# Changing an antibody Fv against an IclR-ED domain protein

The target is an IclR-ED domain-containing protein from Candidatus Aerophobetes bacterium Ae_b3b, and the sequence used here may be just one domain of it.

Target sequence: MQKLMEKSKETVELAILDDKEIVYIDKHESYESIRLVAHIGSRYSTLHPTAVGKVFLAYMSEEDFEYIIRERGLKQFTQNTITDAEKLKEELKEIRANGYAFDDQEVRLGVRRIAAPIFDHSKKIAGVIGIAGPTFRMRRGRKEELGRIVKQAAGEISNELGWDRSKNKT

Starting antibody Fv: VH: EVQLQQSGPELVKPGASVKISCKTSGYPLVGYAYYWVKQSLGKSLEWIGGNNQLSGEITYKQFFKGKATLTVDKSSSTAYMELRSLTSEDSAVYYCARPNGFYIHGLEFWGQGTSVTVSS VL: DIVMTQSQKFMSTSVGDRVSVTCKSSQNVRYKLAWYQQKPGQSPKALIYSASNRFSGVPDHFTGSGSGTDFTLTISNVQSADLAEYFCQQGYSEPWTFGGGTKLEIK

The predicted pose of the binder on its target:
């Protein structure tokens, strides 16, 4: 996590999904005076607008996904929030293909997030690592650069859990 | 690899206290908690309490309140459990255990156990 | 406190058999159930987390199933090395509680 904070200069967050809620289990705050702050142990039931939440949605069972959509809806937080289930499903397909998720001000204007899945030895999602920061540092043109950096950090953690990334290439 | 190394066996008299240590080594994705478990001879496992940093609390099973005291030295990655006013009922093997950081509802890592024998 | 019940204290089996160890909770613990193996003189060894997921390095002939209140550990093609005591544990609510254990024996 420290390397990711140093490379990105943004706050790094590690999360799990517990009872279909996001739980932040570790963080490394940016040294920048303007930064995003997360609280370890905080729980969030809203998944669809955040990069972390979208990664969890992309890798959960269809049954759990439909339960969340039915019970929680797709509330709008900004004009950028995805509020259409079919558009969300399309984005989740791209997340699975690219290996990272991007949140372009979908929860709060002025904030961007990028996150990637961590897999365990059984190839199941164990958690999500991501970065969060202000739009003036996390510019749209950096999406692919930052996505690769976050995806690589996620892959390193996955390897420590016994996941073999080479077996996912066919 | 994670290892939880506990302090050695204790043979003590009734009324004494013991302090059991549990040191974590290795660079794994361990959880933010230390849990302590009692196992009397031929009996099941009994949860004593834990220092759970996700909740921010030190918790004890009711019977062990006043019997056990849990502390953690973060700088040395060492947890301690002190058992006081020992009786023959406290004779058992005591384990420390820690979850993986990602699988917080189960105990992946276990110490080797510390045997405590209270002789009358 | 949530009571975890393993109704079978002893189970007899033969090498090569398929055996199922059951565990019942007094309250809904969702999928927050773990299974442990303990051999004489050893620490518990973690087998299963979240009801059905094996910990790293656990052989695939151990299978966990169930949710809510009824849980099963299935051991297929039992080997001599599988003869041990097995405990379930709920991680839903503190204090975490363990089942009374099931000892697996050869007939």
């Amino acid at each position: 996590m420290q390397k990711l904070m140093e490379k990105s200069k943004e706050t790094v967050e590690l999360a799990i999904l517990d009872d279909k809620e996001i739980v932040y289990i570790d963080k490394h705050e940016s040294y920048e005076s303007i930064r995003l702050v997360a609280h370890i142990g905080s729980r969030y039931s809203t998944l669809h607008p955040t990069a972390v939440g979208k990664v969890f949605l992309a890798y959960m069972s269809e049954e759990d996904f439909e339960y969340i959509i039915r019970e929680r809806g797709l509330k709008q937080f900004t004009q950028n929030t995805i509020t259409d289930a079919e558009k969300l499903k399309e984005e989740l397909k791209e997340i699975r293909a690219n290996g990272y998720a991007f949140d372009d001000q979908e929860v709060r204007l002025g904030v961007r997030r990028i996150a990637a899945p961590i897999f365990d030895h059984s190839k199941k999602i164990a958690g999500v690592i991501g970065i969060a920061g202000p739009t003036f540092r996390m510019r749209r043109g950096r999406k692919e650069e930052l996505g690769r950096i976050v995806k690589q950090a996620a892959g390193e953690i996955s390897n420590e859990l016994g996941w073999d990334r080479s077996k996912n290439k066919t | 690899e994670v290892q939880l190394q506990q302090s050695g066996p204790e043979l003590v008299k009734p009324g004494a206290s013991v302090k059991i240590s549990c040191k974590t080594s290795g660079y794994p994705l361990v959880g933010y908690a230390y849990y302590w478990v009692k196992q009397s001879l031929g009996k099941s496992l009994e949860w004593i309490g834990g220092n759970n940093q996700l909740s921010g609390e030190i918790t004890y099973k009711q019977f062990f309140k006043g019997k056990a005291t849990l502390t953690v030295d973060k700088s040395s990655s060492t947890a301690y459990m002190e058992l006081r006013s020992l009786t023959s009922e406290d004779s058992a093997v005591y384990y420390c255990a820690r979850p993986n950081g990602f699988y917080i509802h189960g105990l992946e890592f276990w110490g080797q156990g510390t045997s405590v024998t209270v002789s009358s | 406190d949530i009571v975890m019940t393993q109704s079978q204290k002893f189970m007899s089996t033969s090498v090569g058999d398929r055996v199922s160890v059951t565990c019942k909770s007094s309250q809904n613990v969702r999928y927050k159930l773990a299974w442990y193996q303990q051999k004489p003189g050893q620490s518990p060894k973690a087998l299963i987390y979240s009801a059905s997921n094996r910990f790293s390095g656990v052989p695939d002939h151990f299978t966990g199933s169930g949710s809510g209140t009824d849980f099963t550990l299935t051991i297929s093609n039992v080997q001599s090395a599988d003869l041990a005591e097995y405990f379930c544990q709920q991680g839903y609510s503190e204090p975490w509680t363990f089942g009374g254990g099931t000892k697996l024996e050869i007939k």

The target's site has a hydrophobic patch formed by Leu14, Ile16, Ile25, Ile118, Ala126 and Gly127 on strands, together with Ile157 and Leu161 on a helix. Its polar residues include Asp18, Asp19, Asp26, Asp120, His121, Lys124 and Glu160. Numbering runs sequentially along each chain and follows no antibody scheme.

Every structure and binding verdict here comes from computation, with no experiment behind it. Each candidate is made from, and compared with, the best design so far, called the working design.

## Light-chain F55R

What happens if light-chain Phe55, in CDR-L2, becomes arginine?

Prediction: The candidate binds worse and is set aside. The phenylalanine only grazes target His121, and the variant cannot be placed reliably enough to read new contacts. So faint a contact hardly explains the loss, though the ring might help support its own loop.

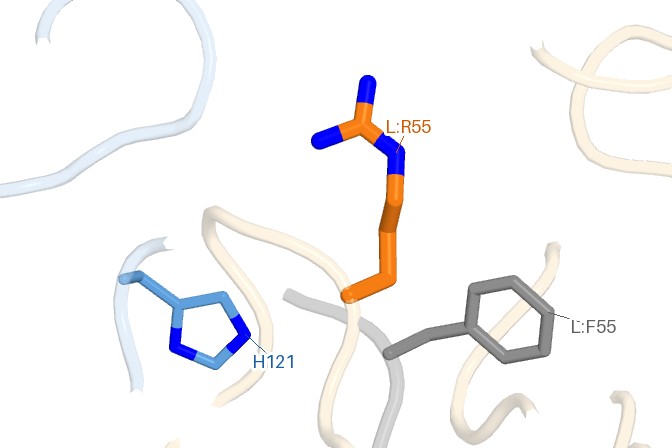
Light-chain F55R near target His121, with the old side chain in gray, the new one in orange and target residues in blue. Throughout, dashed lines are the polar contacts of just the one model drawn; the discussion ignores those that don't recur across predictions.

## Light-chain Y49H

How does histidine fare in place of the framework residue light-chain Tyr49?

Prediction: Affinity rises, and this becomes the working design. Tyrosine hydrogen-bonds to target Asp120, whereas the shorter histidine keeps no consistent contact with the target. The contacts do not explain the gain, but they suggest that this hydrogen bond is dispensable.

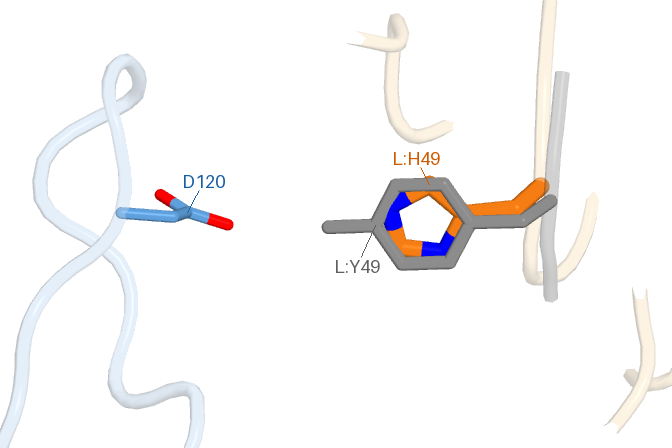
Light-chain Y49H beside target Asp120.

## Light-chain R30K

Can lysine stand in for light-chain Arg30 in CDR-L1?

Prediction: Binding is greatly impaired, so arginine stays. Arg30 forms a salt bridge with target Asp19, while the lysine variant's placement is too uncertain to describe. Both residues are positive, so the difference may lie in arginine's longer reach and its flat guanidinium group, which can engage both oxygens of a carboxylate.

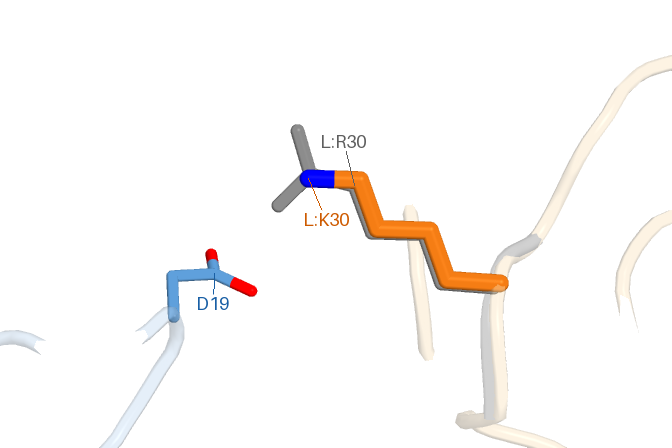
Light-chain R30K, overlaid on the earlier design's pose, with target Asp19.

## Heavy-chain G101I / light-chain F55Y

What follows when heavy-chain Gly101 in CDR-H3 becomes isoleucine and light-chain Phe55 becomes tyrosine?

Prediction: The candidate is expected to be a much stronger binder, and both changes carry forward. Gly101 brushes target Ile16 and Ile25, and isoleucine brushes Leu14 and Ile25. Light-chain Tyr55 skims target His121 as phenylalanine did. Elsewhere, heavy-chain Leu29 gains contact with target Ile157, and heavy-chain Leu54 leaves target Gly41.

Isoleucine could stiffen the loop and add nonpolar surface beside the patch, but neither change is tested alone, so the credit cannot be assigned.

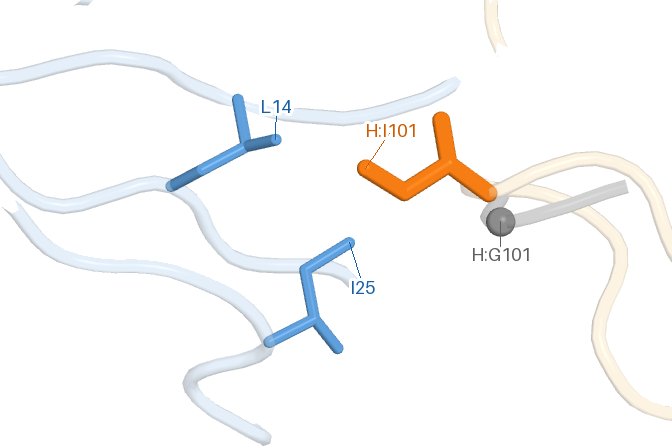
Heavy-chain G101I with target Leu14 and Ile25.

## Light-chain Y55W

Does a larger ring at light-chain position 55 make a difference?

Prediction: Affinity is essentially unchanged, and tyrosine remains. Tryptophan also just grazes target His121. Heavy-chain Tyr32 gains a hydrogen bond to the backbone of target Ile25, while heavy-chain Leu29 loses target Ile157. Position 55 seems to accept different aromatic rings without making much use of them at the interface.

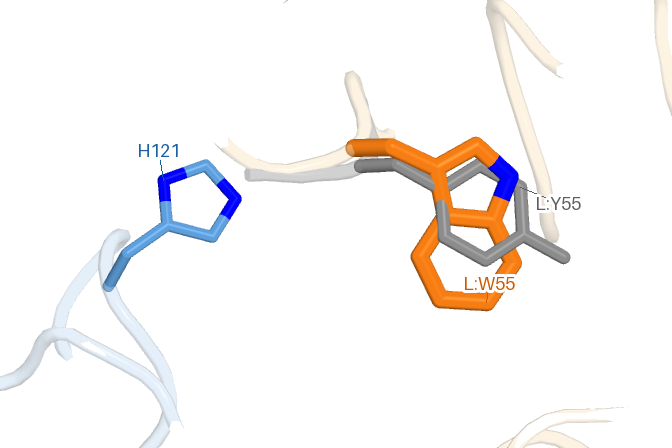
Light-chain Y55W near target His121.

## Heavy-chain F102L/I104V

What if two CDR-H3 residues shrink, heavy-chain Phe102 to leucine and Ile104 to valine?

Prediction: The effect is negative, and neither change is kept. Phe102 spans the target's patch, touching Leu14, Ile16, Ile25, Ile118, Ala126, Gly127, Ile157 and Leu161. Leucine no longer reaches Ile25, Gly127, Ile157 or Leu161. Valine preserves Ile104's contact with target Ile16, so poorer filling at position 102 is the likelier cause, although the pairing prevents certainty.

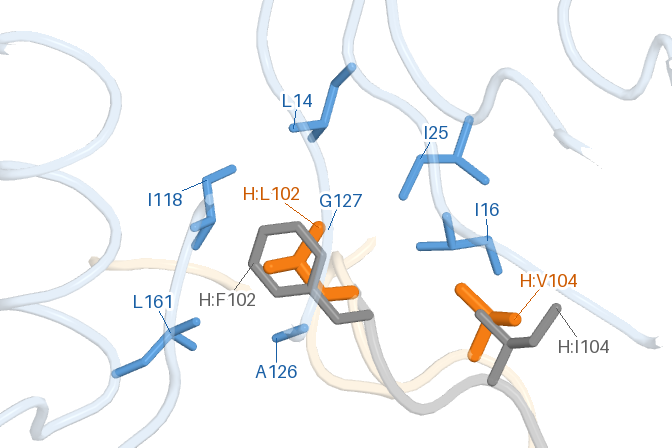
Heavy-chain F102L/I104V with target residues including Leu14, Ile16, Ile25 and Leu161.

## Light-chain R54S

What does swapping light-chain Arg54, in CDR-L2, for serine do?

Prediction: Binding stays about level, and the working design keeps arginine. Both residues hydrogen-bond to target His121 through their backbone, which probably explains why the side chain matters little. Neighboring light-chain Ser56 loses its own backbone hydrogen bond to His121 at no evident cost.

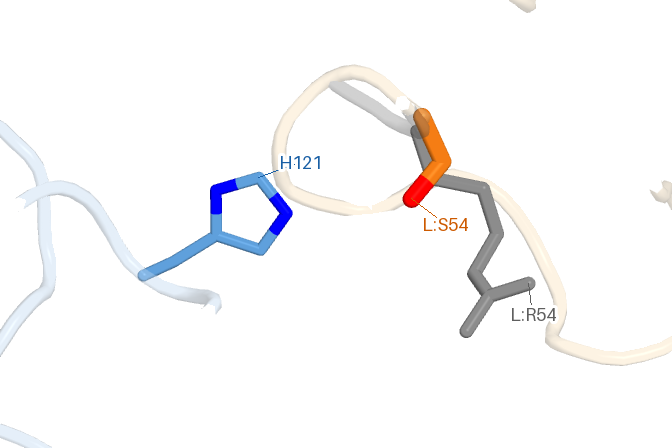
Light-chain R54S beside target His121.

## Heavy-chain Y32K

How does the target respond to lysine in place of heavy-chain Tyr32 in CDR-H1?

Prediction: The change improves binding and joins the working design. Tyrosine lies against target Asp26 and hydrogen-bonds to it, whereas lysine forms a salt bridge there. Heavy-chain Leu54 also trades target Ile40 for Val23 and Gly41. A positive charge plausibly suits this acidic spot better than a neutral hydroxyl does.

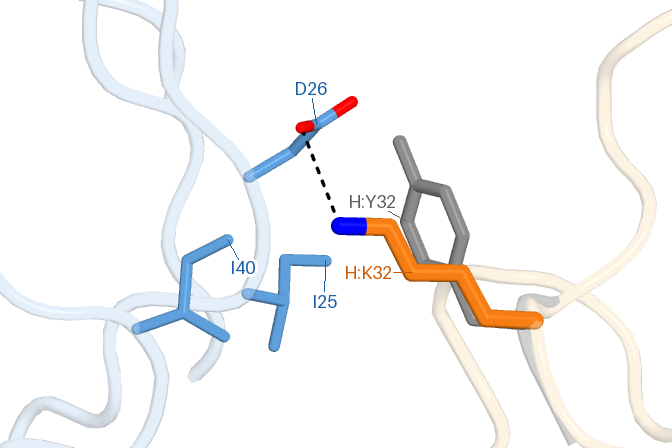
Heavy-chain Y32K with target Ile25, Asp26 and Ile40.

## Heavy-chain I101V

What comes of trimming heavy-chain Ile101 to valine?

Prediction: There is no appreciable effect, so isoleucine stays. In the current working design Ile101 rests against target Leu14, while valine merely brushes Ile25. Heavy-chain Leu54 also loses target Gly41. Either branched hydrophobic residue appears adequate, suggesting that this particular Leu14 contact adds little.

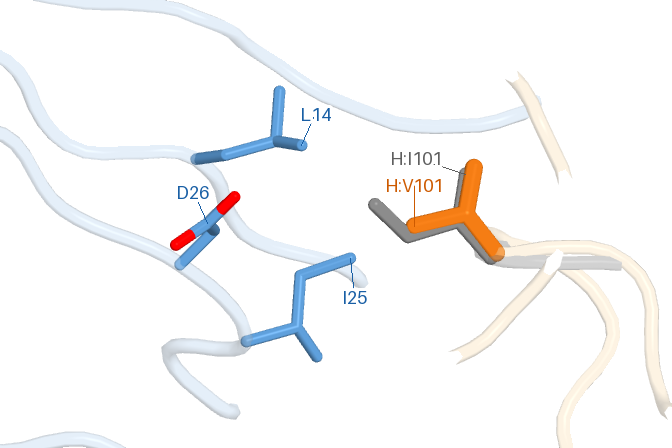
Heavy-chain I101V with target Leu14, Ile25 and Asp26.

## Heavy-chain F102I/I104M

How do isoleucine at heavy-chain position 102 and methionine at 104 perform together?

Prediction: This candidate binds far worse and is dropped. Of the phenylalanine's target partners, isoleucine retains only Leu14, Ile16 and Ala126. Position 104 switches from target Ile16 to Ile25, and heavy-chain Leu54 moves from target Val23 to Ile40. A side chain that branches near the backbone probably cannot cover the patch as a flat ring does, though methionine may share the blame.

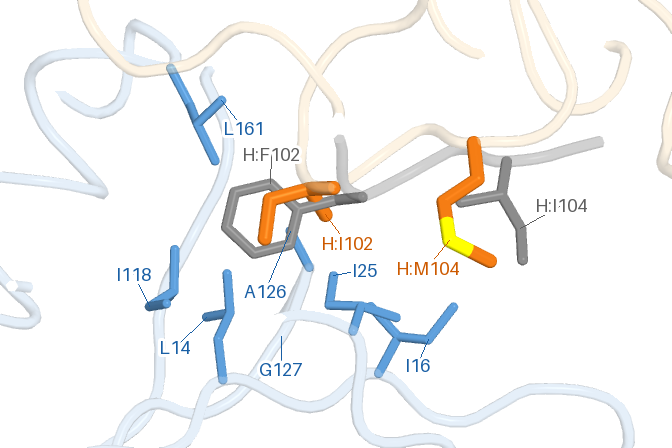
Heavy-chain F102I/I104M with target residues including Leu14, Ile16, Ile25 and Ala126.

## Heavy-chain F102M / light-chain K32R

What about methionine for heavy-chain Phe102, combined with arginine for light-chain Lys32 in CDR-L1?

Prediction: Affinity falls, and the working design stands. Methionine reaches target Leu14, Ile118, Ala126 and Leu161 but misses the rest of the patch. Light-chain Lys32 forms salt bridges with both target Asp18 and Asp19. Arginine keeps only Asp18 and comes close to the like charge of target Arg43. Thinner packing, poorer charge pairing or both could be responsible.

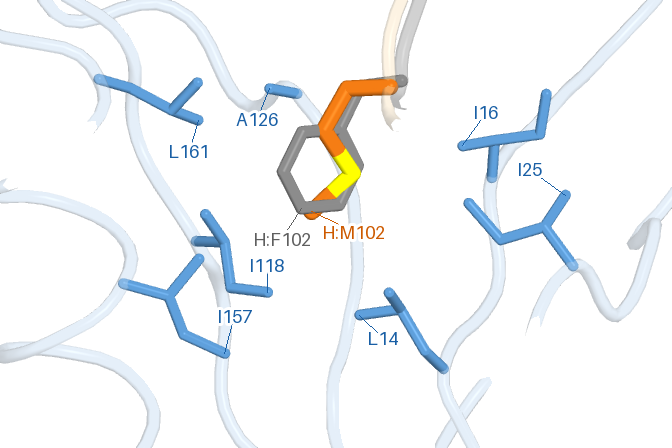
Heavy-chain F102M with target residues including Leu14, Ile118, Ala126 and Leu161.

## Heavy-chain Y27I/F102T

What results when heavy-chain Tyr27 in CDR-H1 becomes isoleucine and Phe102 becomes threonine?

Prediction: A much weaker binder is expected, and both changes are discarded. Tyr27 leans on target Glu160 and hydrogen-bonds to its backbone, while isoleucine, lacking a hydroxyl, hardly meets it. Small, polar threonine touches only target Ala126. Leaving the hydrophobic patch so bare is probably costly, but the two losses cannot be separated.

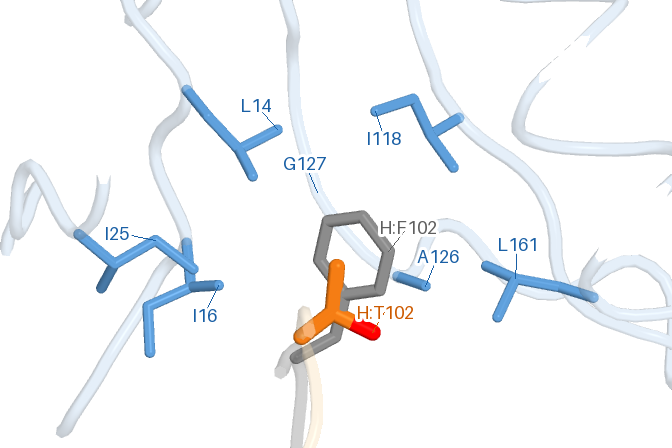
Heavy-chain F102T with target residues including Leu14, Ile118, Ala126 and Leu161.

## Heavy-chain K32N/N100L

Where does binding go if heavy-chain Lys32 becomes asparagine and Asn100, in CDR-H3, becomes leucine?

Prediction: Affinity falls sharply, so the pair is not adopted. The lysine's salt bridge to target Asp26 disappears, as does Asn100's faint contact with target Leu161, and neither replacement holds a lasting contact. The antibody shifts on the target. Heavy-chain Leu54 leaves target Val23, and light-chain Arg30 stops lying against target Asp19. The result fits a need for positive charge near Asp26, although leucine could also disturb CDR-H3.

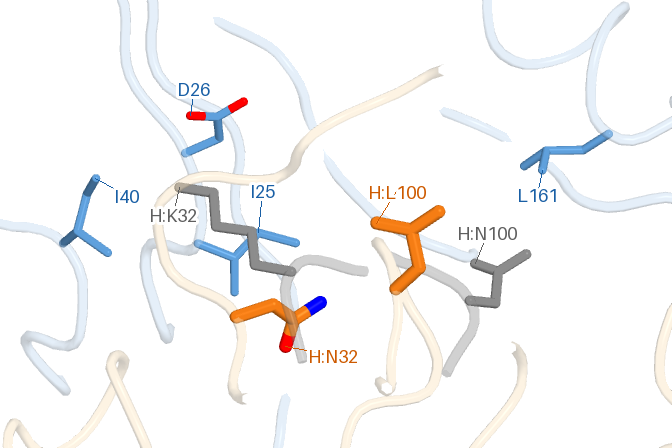
Heavy-chain K32N/N100L with target Ile25, Asp26, Ile40 and Leu161.

## Heavy-chain L29I

Does it matter if heavy-chain Leu29, in CDR-H1, becomes its isomer isoleucine?

Prediction: The two bind about equally well, and leucine is retained. Leucine sits against Ile157, Glu160 and Leu161 on the target's helix, and isoleucine keeps Glu160 and Leu161. This edge of the site seems forgiving about side-chain shape.

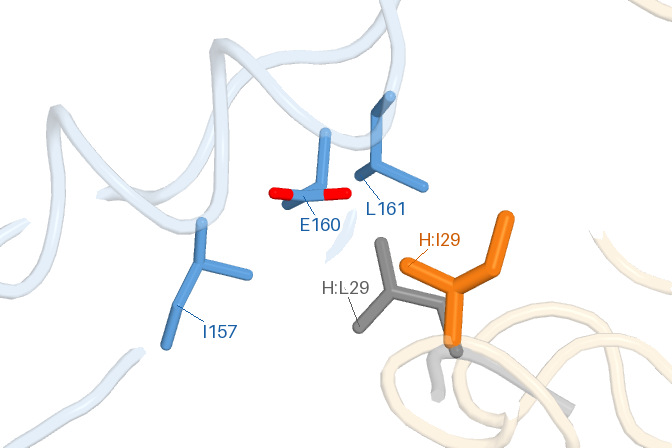
Heavy-chain L29I with target Ile157, Glu160 and Leu161.

## Heavy-chain L29V / light-chain R54Y

What is the effect of valine at heavy-chain position 29 together with tyrosine at light-chain position 54?

Prediction: The effect is neutral, and neither change carries forward. Valine gives up target Ile157 and Glu160, keeping Leu161. Tyrosine preserves arginine's backbone hydrogen bond to target His121 and also nestles against that residue. A loss and a gain might cancel, or both positions may simply be tolerant, as their single changes suggest.

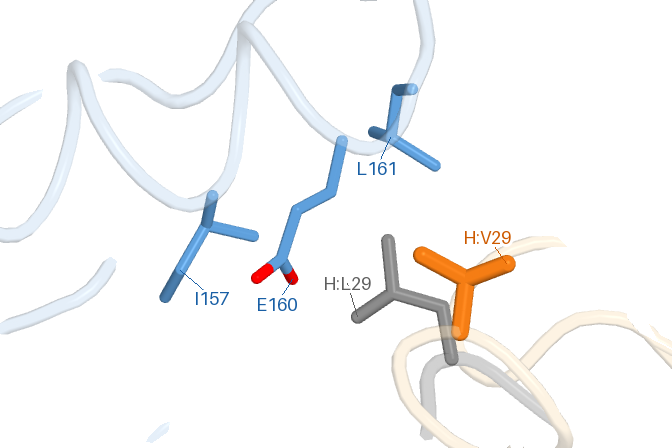
Heavy-chain L29V with target Ile157, Glu160 and Leu161.

## The resulting design and what the target wants

The best design carries heavy-chain Y32K/G101I and light-chain Y49H/F55Y. It is predicted to bind far better than the starting antibody, and its interface is modelled with confidence.

Final sequence: VH: EVQLQQSGPELVKPGASVKISCKTSGYPLVGKAYYWVKQSLGKSLEWIGGNNQLSGEITYKQFFKGKATLTVDKSSSTAYMELRSLTSEDSAVYYCARPNIFYIHGLEFWGQGTSVTVSS VL: DIVMTQSQKFMSTSVGDRVSVTCKSSQNVRYKLAWYQQKPGQSPKALIHSASNRYSGVPDHFTGSGSGTDFTLTISNVQSADLAEYFCQQGYSEPWTFGGGTKLEIK

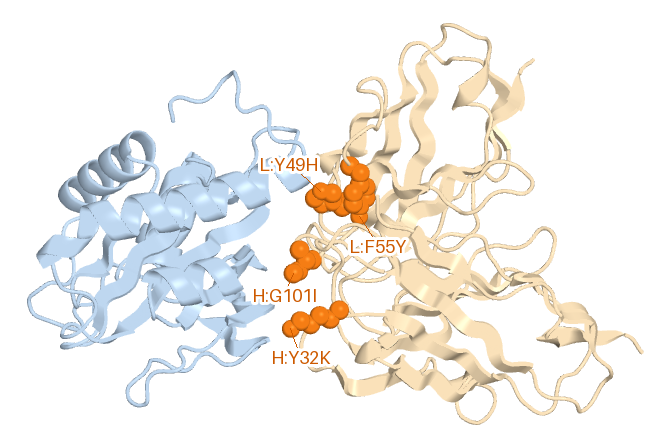
The whole final complex, with the target in pale blue, the antibody in pale orange and the side chains that differ from the start as orange spheres.

The predictions favor a broad aromatic ring at heavy-chain position 102, covering the target's patch from Leu14 and Ile16 across to Ile157 and Leu161. Every candidate that replaces this phenylalanine is predicted to bind worse, though each also carries a second change. Beside it, isoleucine or valine suits heavy-chain position 101, and Ile104 rests on target Ile16.

Around that core, the predictions favor positive side chains matched to the target's aspartates: heavy-chain Lys32 for Asp26, light-chain Arg30 for Asp19, and light-chain Lys32 for both Asp18 and Asp19. The final model also has hydrogen bonds from heavy-chain Tyr27, Tyr103 and His105 to target Glu160, Asp120 and Asp18, respectively. Histidine is preferred to tyrosine at light-chain position 49, for reasons the contacts leave open.

There is latitude among branched hydrophobic residues at heavy-chain position 29, among aromatic rings at light-chain position 55, and at light-chain position 54, which binds through its backbone. The predictions argue against underfilling the hydrophobic patch, removing the charge facing target Asp26, placing arginine at light-chain position 55, and treating lysine and arginine as interchangeable near target Asp19.